# Fitting a nanobody to a helical surface of ClpS

How do you cover a surface where methionines and leucines sit beside acidic side chains? A binder has to bury the greasy groups while leaving the charged ones with water or a polar partner. That is the problem at this site on ClpS, the ATP-dependent Clp protease adapter protein, here from Moraxellaceae.

Target sequence: MTNTKMHFLPTFKILPMLPCCHLDNDNEQDTDLLLAPELKTEEPQYFAVVLYNDDYTPMGFVVEVLMDCFQMPMVKALEVMLAVHREGRGVAGVYSRDIAETKSWAVNTAARKAGYPLLALVEPC

Starting nanobody (VHH): QVQLVESGGGLVQAGGSLRLSCAASGSIFPVLDMGWYRQAPGKQRELVAAINFEGKTNYADSVKGRFTLSRDNAKNTVYLQMNSLKPEDTAVYYCNVEGFSRYWGQGTQVTVSS

Modelled complex:
């Protein structure tokens, strides 16, 4: 019926579909790494979970997701949310790969269940 | 923590006016998008009006032209001026940060009699 969903236009044109930290995946063609005595730990140790702004996800949802998924106190969650809003993106936390992926998945899953396009990506640091 | 207190509700005849206030505690209010919601018995809470931190407003179709939302950041308060009230505006009115699913206050009852 009458959908009273409030919406602000316009949509941001700059859609962040690229994690600036790992460009097109170059090629980790280390398939021929015969042996590496001082095999540097070439894999990134830490990954950021980065949230991206959009014109449809309400501020309050972002704050609650940050508190719930990242265990942030409200004051910190508000600061991160404002950074996302004003700067287009904000780092929610830095973790090992597995943890970052789990948290990114949790944010995205919660957003989709609530009907919002909020996007969290994992980016190497 | 944010605490929100709604006030200004009451009983009014159709065609009348009321002004609701939402006072927020805490220092973050000036930077938040705020909304007024209402819930009639047996119905879901619905967004009625929202105002962003810059003062831009949006309204549900059912109240456009009759309700005016404004904010006073110095007092950490948003106001909902409700004119030309109709019986179907009868509800408990709540304010909140837009998108919060928690931290609801007690609300303020608005009853519009015919």
């Amino acid at each position: 019926m009458t959908n009273t969903k409030m919406h602000f236009l316009p949509t941001f044109k700059i859609l962040p579909m690229l994690p600036c930290c790992h460009l097109d995946n170059d090629n980790e063609q280390d398939t021929d790494l015969l042996l590496a005595p001082e095999l540097k730990t070439e894999e990134p140790q830490y990954f950021a979970v980065v949230l991206y702004n959009d014109d449809y996800t309400p501020m309050g949802f972002v704050v609650e997701v940050l508190m719930d998924c990242f265990q942030m106190p409200m004051v910190k969650a508000l600061e991160v949310m404002l950074a996302v809003h004003r700067e287009g993106r904000g780092v929610a936390g830095v973790y090992s790969r597995d943890i970052a992926e789990t948290k990114s998945w949790a944010v995205n899953t919660a957003a989709r269940k609530a009907g919002y396009p909020l996007l969290a990506l994992v980016e190497p640091c | 923590q944010v605490q929100l207190v709604e006030s200004g509700g009451g009983l009014v005849q159709a065609g009348g006016s009321l002004r609701l206030s939402c006072a927020a505690s805490g220092s973050i209010f000036p930077v938040l998008d705020m909304g007024w919601y209402r819930q009639a018995p047996g119905k879901q809470r619905e967004l009625v009006a929202a105002i962003n931190f810059e003062g831009k407003t949006n309204y549900a179709d059912s109240v456009k032209g009759r309700f005016t939302l404004s904010r006073d950041n110095a007092k950490n308060t948003v106001y909902l001026q409700m004119n030309s009230l109709k019986p179907e505006d009868t509800a408990v009115y709540y304010c909140n940060v837009e998108g919060f699913s928690r931290y609801w206050g007690q609300g303020t009852q608005v009853t519009v009699s015919s």

All structures and outcomes here come from prediction, with no affinity measured. Numbering runs sequentially along each chain, without an antibody scheme. Target residues are labelled as such, and all others belong to the nanobody. Each candidate is built on the current lead and compared with it.

## CDR1 and CDR2

L32→Y, in CDR1, makes the modelled interaction weaker. Leucine grazes the target's M59, L78 and M81, whereas tyrosine settles against target L78 in a shifted pose. The larger, more polar ring may fit this hydrophobic patch poorly.

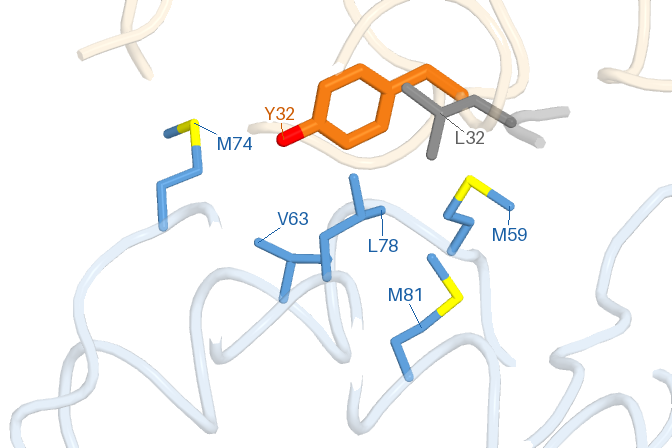
L32→Y near target M59, L78 and M81, with the old side chain gray, the new one orange and target residues blue. These views use one predicted model apiece and draw its polar contacts as dashes; the discussion ignores those that don't recur across predictions.

K56→R, in CDR2, leaves the modelled interaction about the same. Neither basic side chain holds a steady target contact. Framework V2 picks up packing against target M74, but the starting design remains the lead.

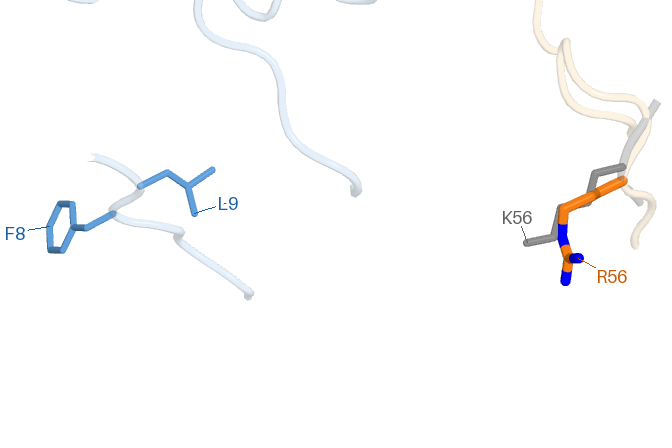
K56→R with target F8 and L9.

## CDR3 and the acidic helix

With S101→L, the modelled interaction gets weaker. Serine hydrogen-bonds to target E64 through both its backbone and its hydroxyl, and leucine keeps only the backbone bond. The pose moves and F100 reaches target M67, but that apparently cannot repay taking a partner from the carboxylate.

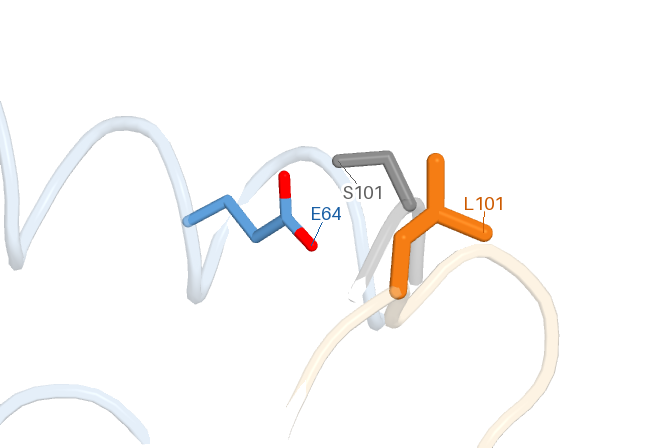
S101→L beside target E64.

R102→N weakens the modelled interaction. Asparagine retains the backbone hydrogen bond and packing with target E64, but the pose shifts and arginine's salt bridges to target E64 and D68 disappear. In this setting, the charge pairing seems worth having.

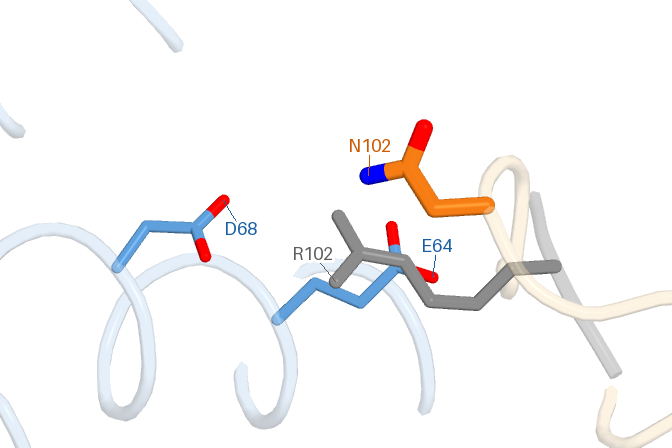
R102→N with target E64 and D68.

E98→I makes the modelled interaction stronger, and this candidate becomes the current lead. Glutamate's backbone bond to the backbone of target G60 gives way to light contact with target P58, G60 and F61. As the nanobody repositions, V2 and I28 meet target M74, and L32 takes over from D33 against target M59. R102 loses its packing and salt bridge with target E64. Removing a negative charge near nonpolar residues plausibly allows better hydrophobic seating overall.

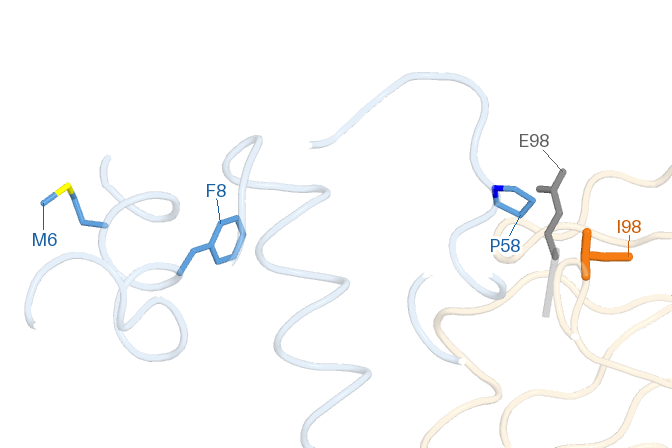
E98→I with target M6, F8 and P58.

## Around the methionine-rich face

L32→D leaves the modelled interaction much weaker. In the current lead, leucine lies against target M59 and L78, and aspartate keeps only the methionine contact. The pose rearranges, adding a backbone bond between G99 and target F61 but separating I28 from target M74 and costing F100 and Y103 their packing on target E64. Putting a carboxylate against a greasy patch is the likely penalty.

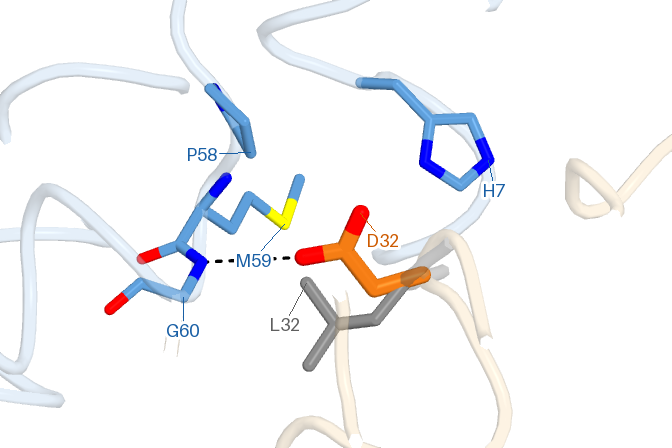
L32→D with target P58, M59 and G60, the old binder overlaid on the new pose.

Tried alongside I98, K56→R yields no appreciable change in the modelled interaction. Arginine brushes target F8, where lysine has no lasting contact. D33 also meets target F8 and R102 regains packing on target E64, without evident benefit, so K56 stays.

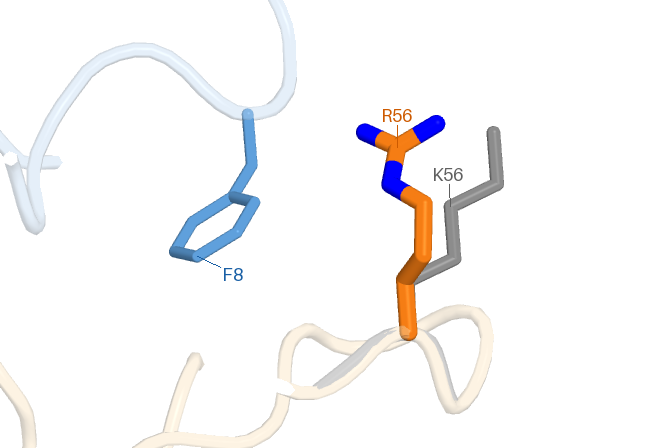
K56→R near target F8, the old binder overlaid on the new pose.

The modelled interaction holds about level with F100→M in CDR3. Phenylalanine covers target G60, V63, E64 and M67, and methionine covers all but the last. Y103 also loses target M67, while R102 gains packing on target E64. A long, flexible hydrophobe seems an adequate substitute, though the lead keeps F100.

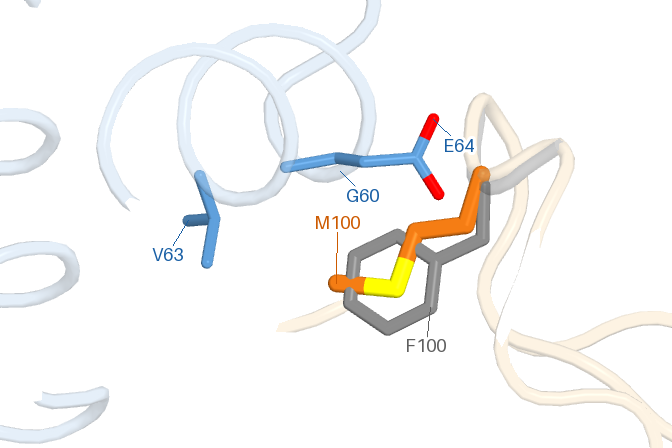
F100→M with target G60, V63 and E64, the old binder overlaid on the new pose.

I28→A, in CDR1, gives a weaker modelled interaction. Isoleucine rests on target M74, while alanine only skims target L78, and L32 loses target M59 as well. The larger side chain probably helps seat the whole loop.

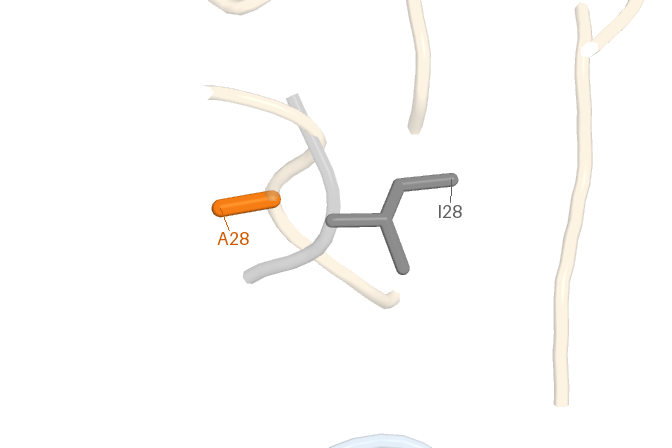
I28→A, the old binder overlaid on the new pose, with no target residue near enough to draw.

## The N-terminus and the binding loops

On the I98 background, R102→N makes the modelled interaction stronger, and the change is carried forward. Asparagine gives up the salt bridge to target D68, keeps the backbone bond to target E64 and adds packing there. In the shifted pose, framework Q1 lies against target M67 and hydrogen-bonds to the backbone of target M72.

Why the reversal? After E98→I, arginine has already lost its salt bridge to target E64, so replacing it probably costs less, and the new N-terminal contacts may tip the balance.

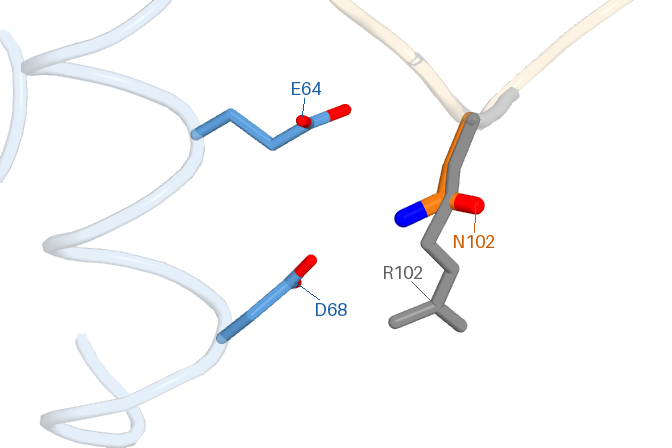
R102→N with target E64 and D68, the old binder overlaid on the new pose.

With N58→L in CDR2, the modelled interaction weakens. Asparagine lightly touches target F8, while leucine finds no stable partner. The pose moves and Q1 loses a hydrogen bond that the current lead makes to the backbone of target M74, so the cost may be indirect.

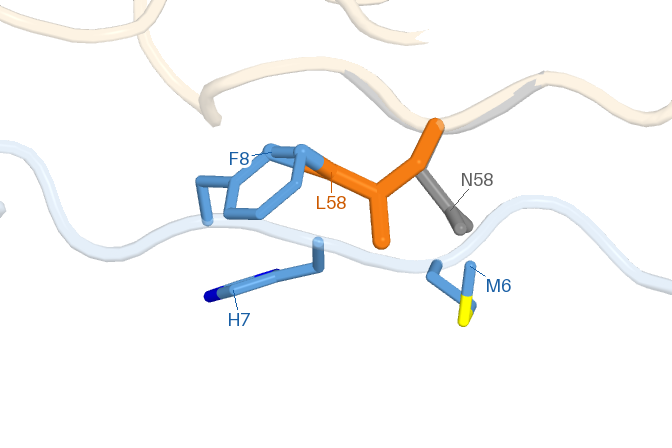
N58→L with target M6, H7 and F8, the old binder overlaid on the new pose.

F100→L makes the modelled interaction much weaker. Leucine still meets target G60, V63 and E64 but misses target M67. The nanobody shifts, bringing V2 onto target L78 and I28 and V31 onto target L82, while Q1 loses its packing and hydrogen bonds. Methionine also misses target M67 and is tolerated in the earlier lead, so leucine's shorter, branched shape is a likelier culprit than that contact alone.

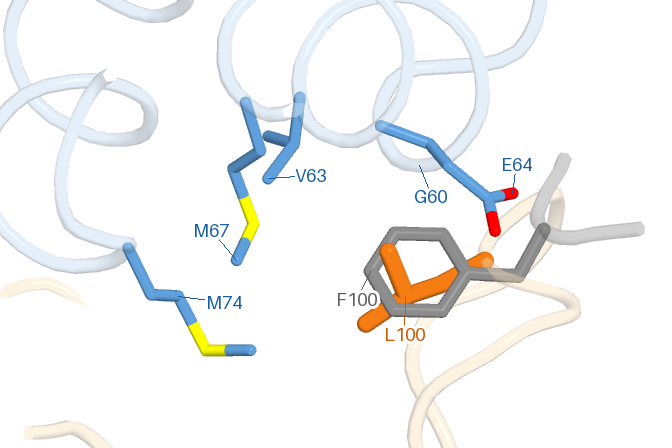
F100→L among target G60, V63, E64 and M67.

## The rim of the interface

N52→L, in CDR2, produces a weaker modelled interaction. Neither residue consistently touches the target. The pose shifts, but the contacts do not explain the result.

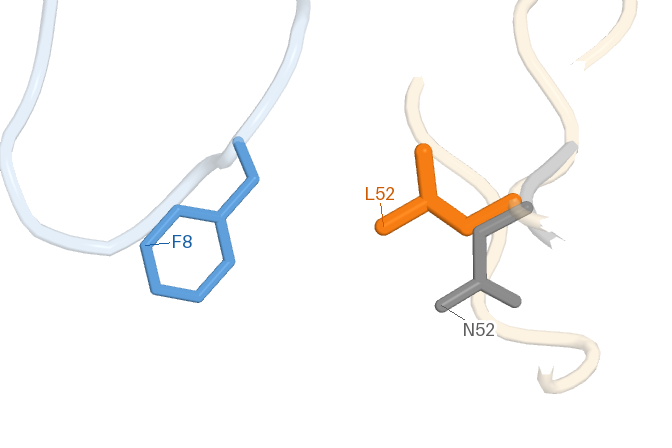
N52→L with target F8, the old binder overlaid on the new pose.

The modelled interaction gets weaker with V31→F in CDR1. Valine only grazes target M59, L78 and L82, whereas phenylalanine presses against both leucines. However, Q1 lets go of target M67 and the backbones of target M72 and M74, which may outweigh the local gain.

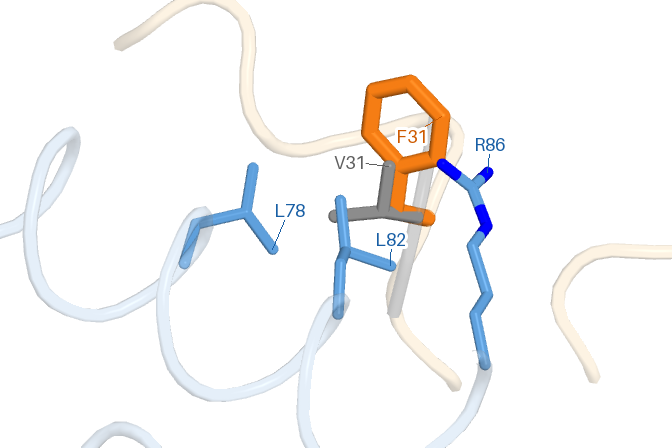
V31→F beside target L78, L82 and R86.

S27→L, also in CDR1, weakens the modelled interaction. Serine has no regular partner, and leucine reaches target M74. The pose moves and the same Q1 contacts vanish, suggesting that extra bulk here competes with the N-terminus.

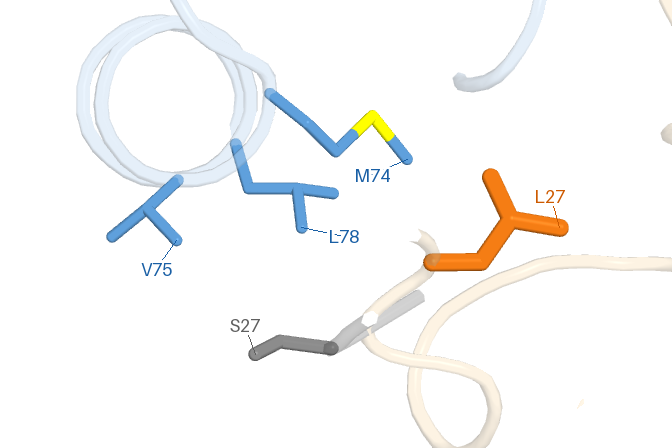
S27→L near target M74, V75 and L78.

For S27→V, the modelled interaction is weaker too. Valine likewise gains target M74, shifts the pose and displaces Q1. Even a smaller hydrophobe appears to force the same trade.

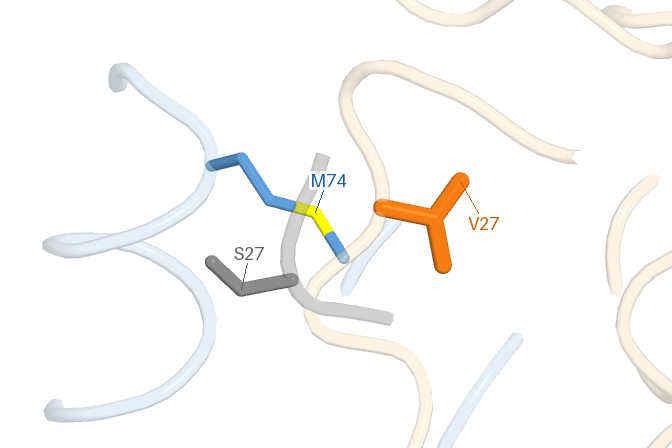
S27→V near target M74, the old binder overlaid on the new pose.

## The bases of the loops

D33→N, at the end of CDR1, makes the modelled interaction much weaker. Aspartate has no steady target contact in the current lead, yet the asparagine candidate cannot be placed reliably on the target. The contacts offer no explanation, and a role for the charge in shaping the loop is only a guess.

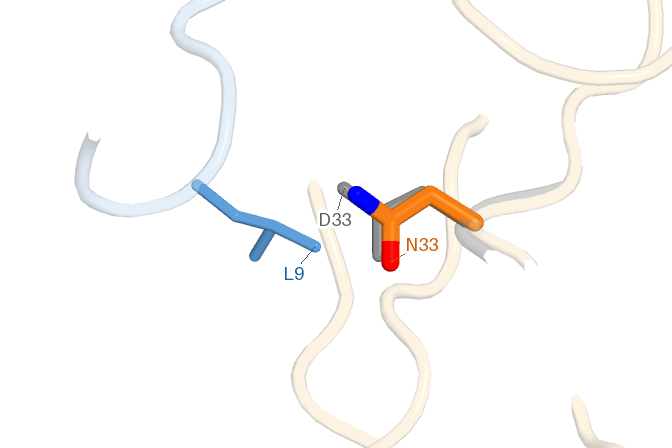
D33→N with target L9, the variant overlaid on the earlier design's pose.

With I98→T in CDR3, the modelled interaction gets far weaker. Threonine exchanges isoleucine's light contacts for the backbone bond to target G60 that glutamate makes. V2 moves onto target L78, I28 and V31 move onto target L82, and Q1 loses its hold. Both polar residues form this bond and fare worse than isoleucine, suggesting that the seating a nonpolar side chain allows matters more.

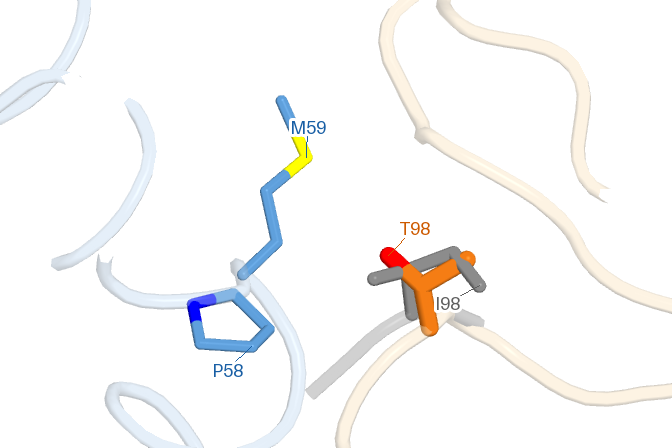
I98→T with target P58 and M59, the old binder overlaid on the new pose.

A50→M, in CDR2, leaves the modelled interaction essentially unchanged. Alanine's packing against target F8 is replaced by a glancing contact with target M6 as the pose adjusts. This edge seems tolerant, and the lead keeps A50.

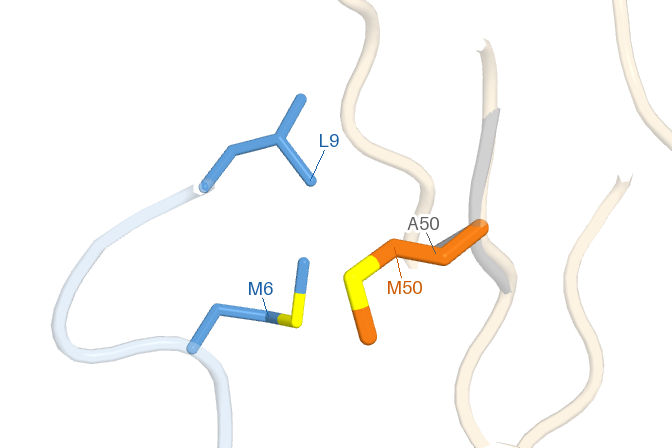
A50→M with target M6 and L9, the old binder overlaid on the new pose.

## The whole interface

The best design carries E98→I + R102→N. Its modelled interaction is much stronger than the starting nanobody's, and its interface is predicted with confidence.

Final sequence: QVQLVESGGGLVQAGGSLRLSCAASGSIFPVLDMGWYRQAPGKQRELVAAINFEGKTNYADSVKGRFTLSRDNAKNTVYLQMNSLKPEDTAVYYCNVIGFSNYWGQGTQVTVSS

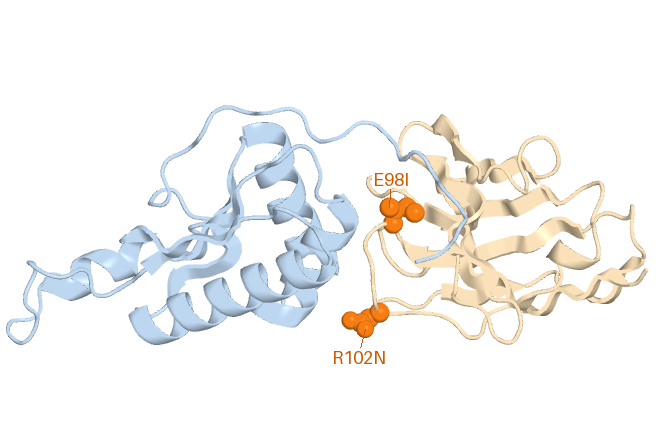
The final complex, with the target pale blue, the binder pale orange and side chains that differ from the start as orange spheres.

The predictions favor aliphatic side chains on the methionine-rich face, with I28 on target M74 and L32 on target M59 and L78. They also prefer nonpolar isoleucine at 98 and phenylalanine at 100, where methionine is a plausible alternative. The acidic patch suits neutral hydrogen-bonding partners: S101 and the N102 backbone for target E64, and Y103 for target D68. Asparagine at 102 is favored only once I98 is present.

The framework contributes too, with Q1 and V2 lying around target M67 and M74. The predictions argue against extra bulk or hydrophobicity at 27 and 31, where new packing comes at Q1's expense. They also disfavor shrinking I28, placing tyrosine or aspartate at 32, neutralizing D33 to asparagine, and putting leucine at 52, 58, 100 or 101.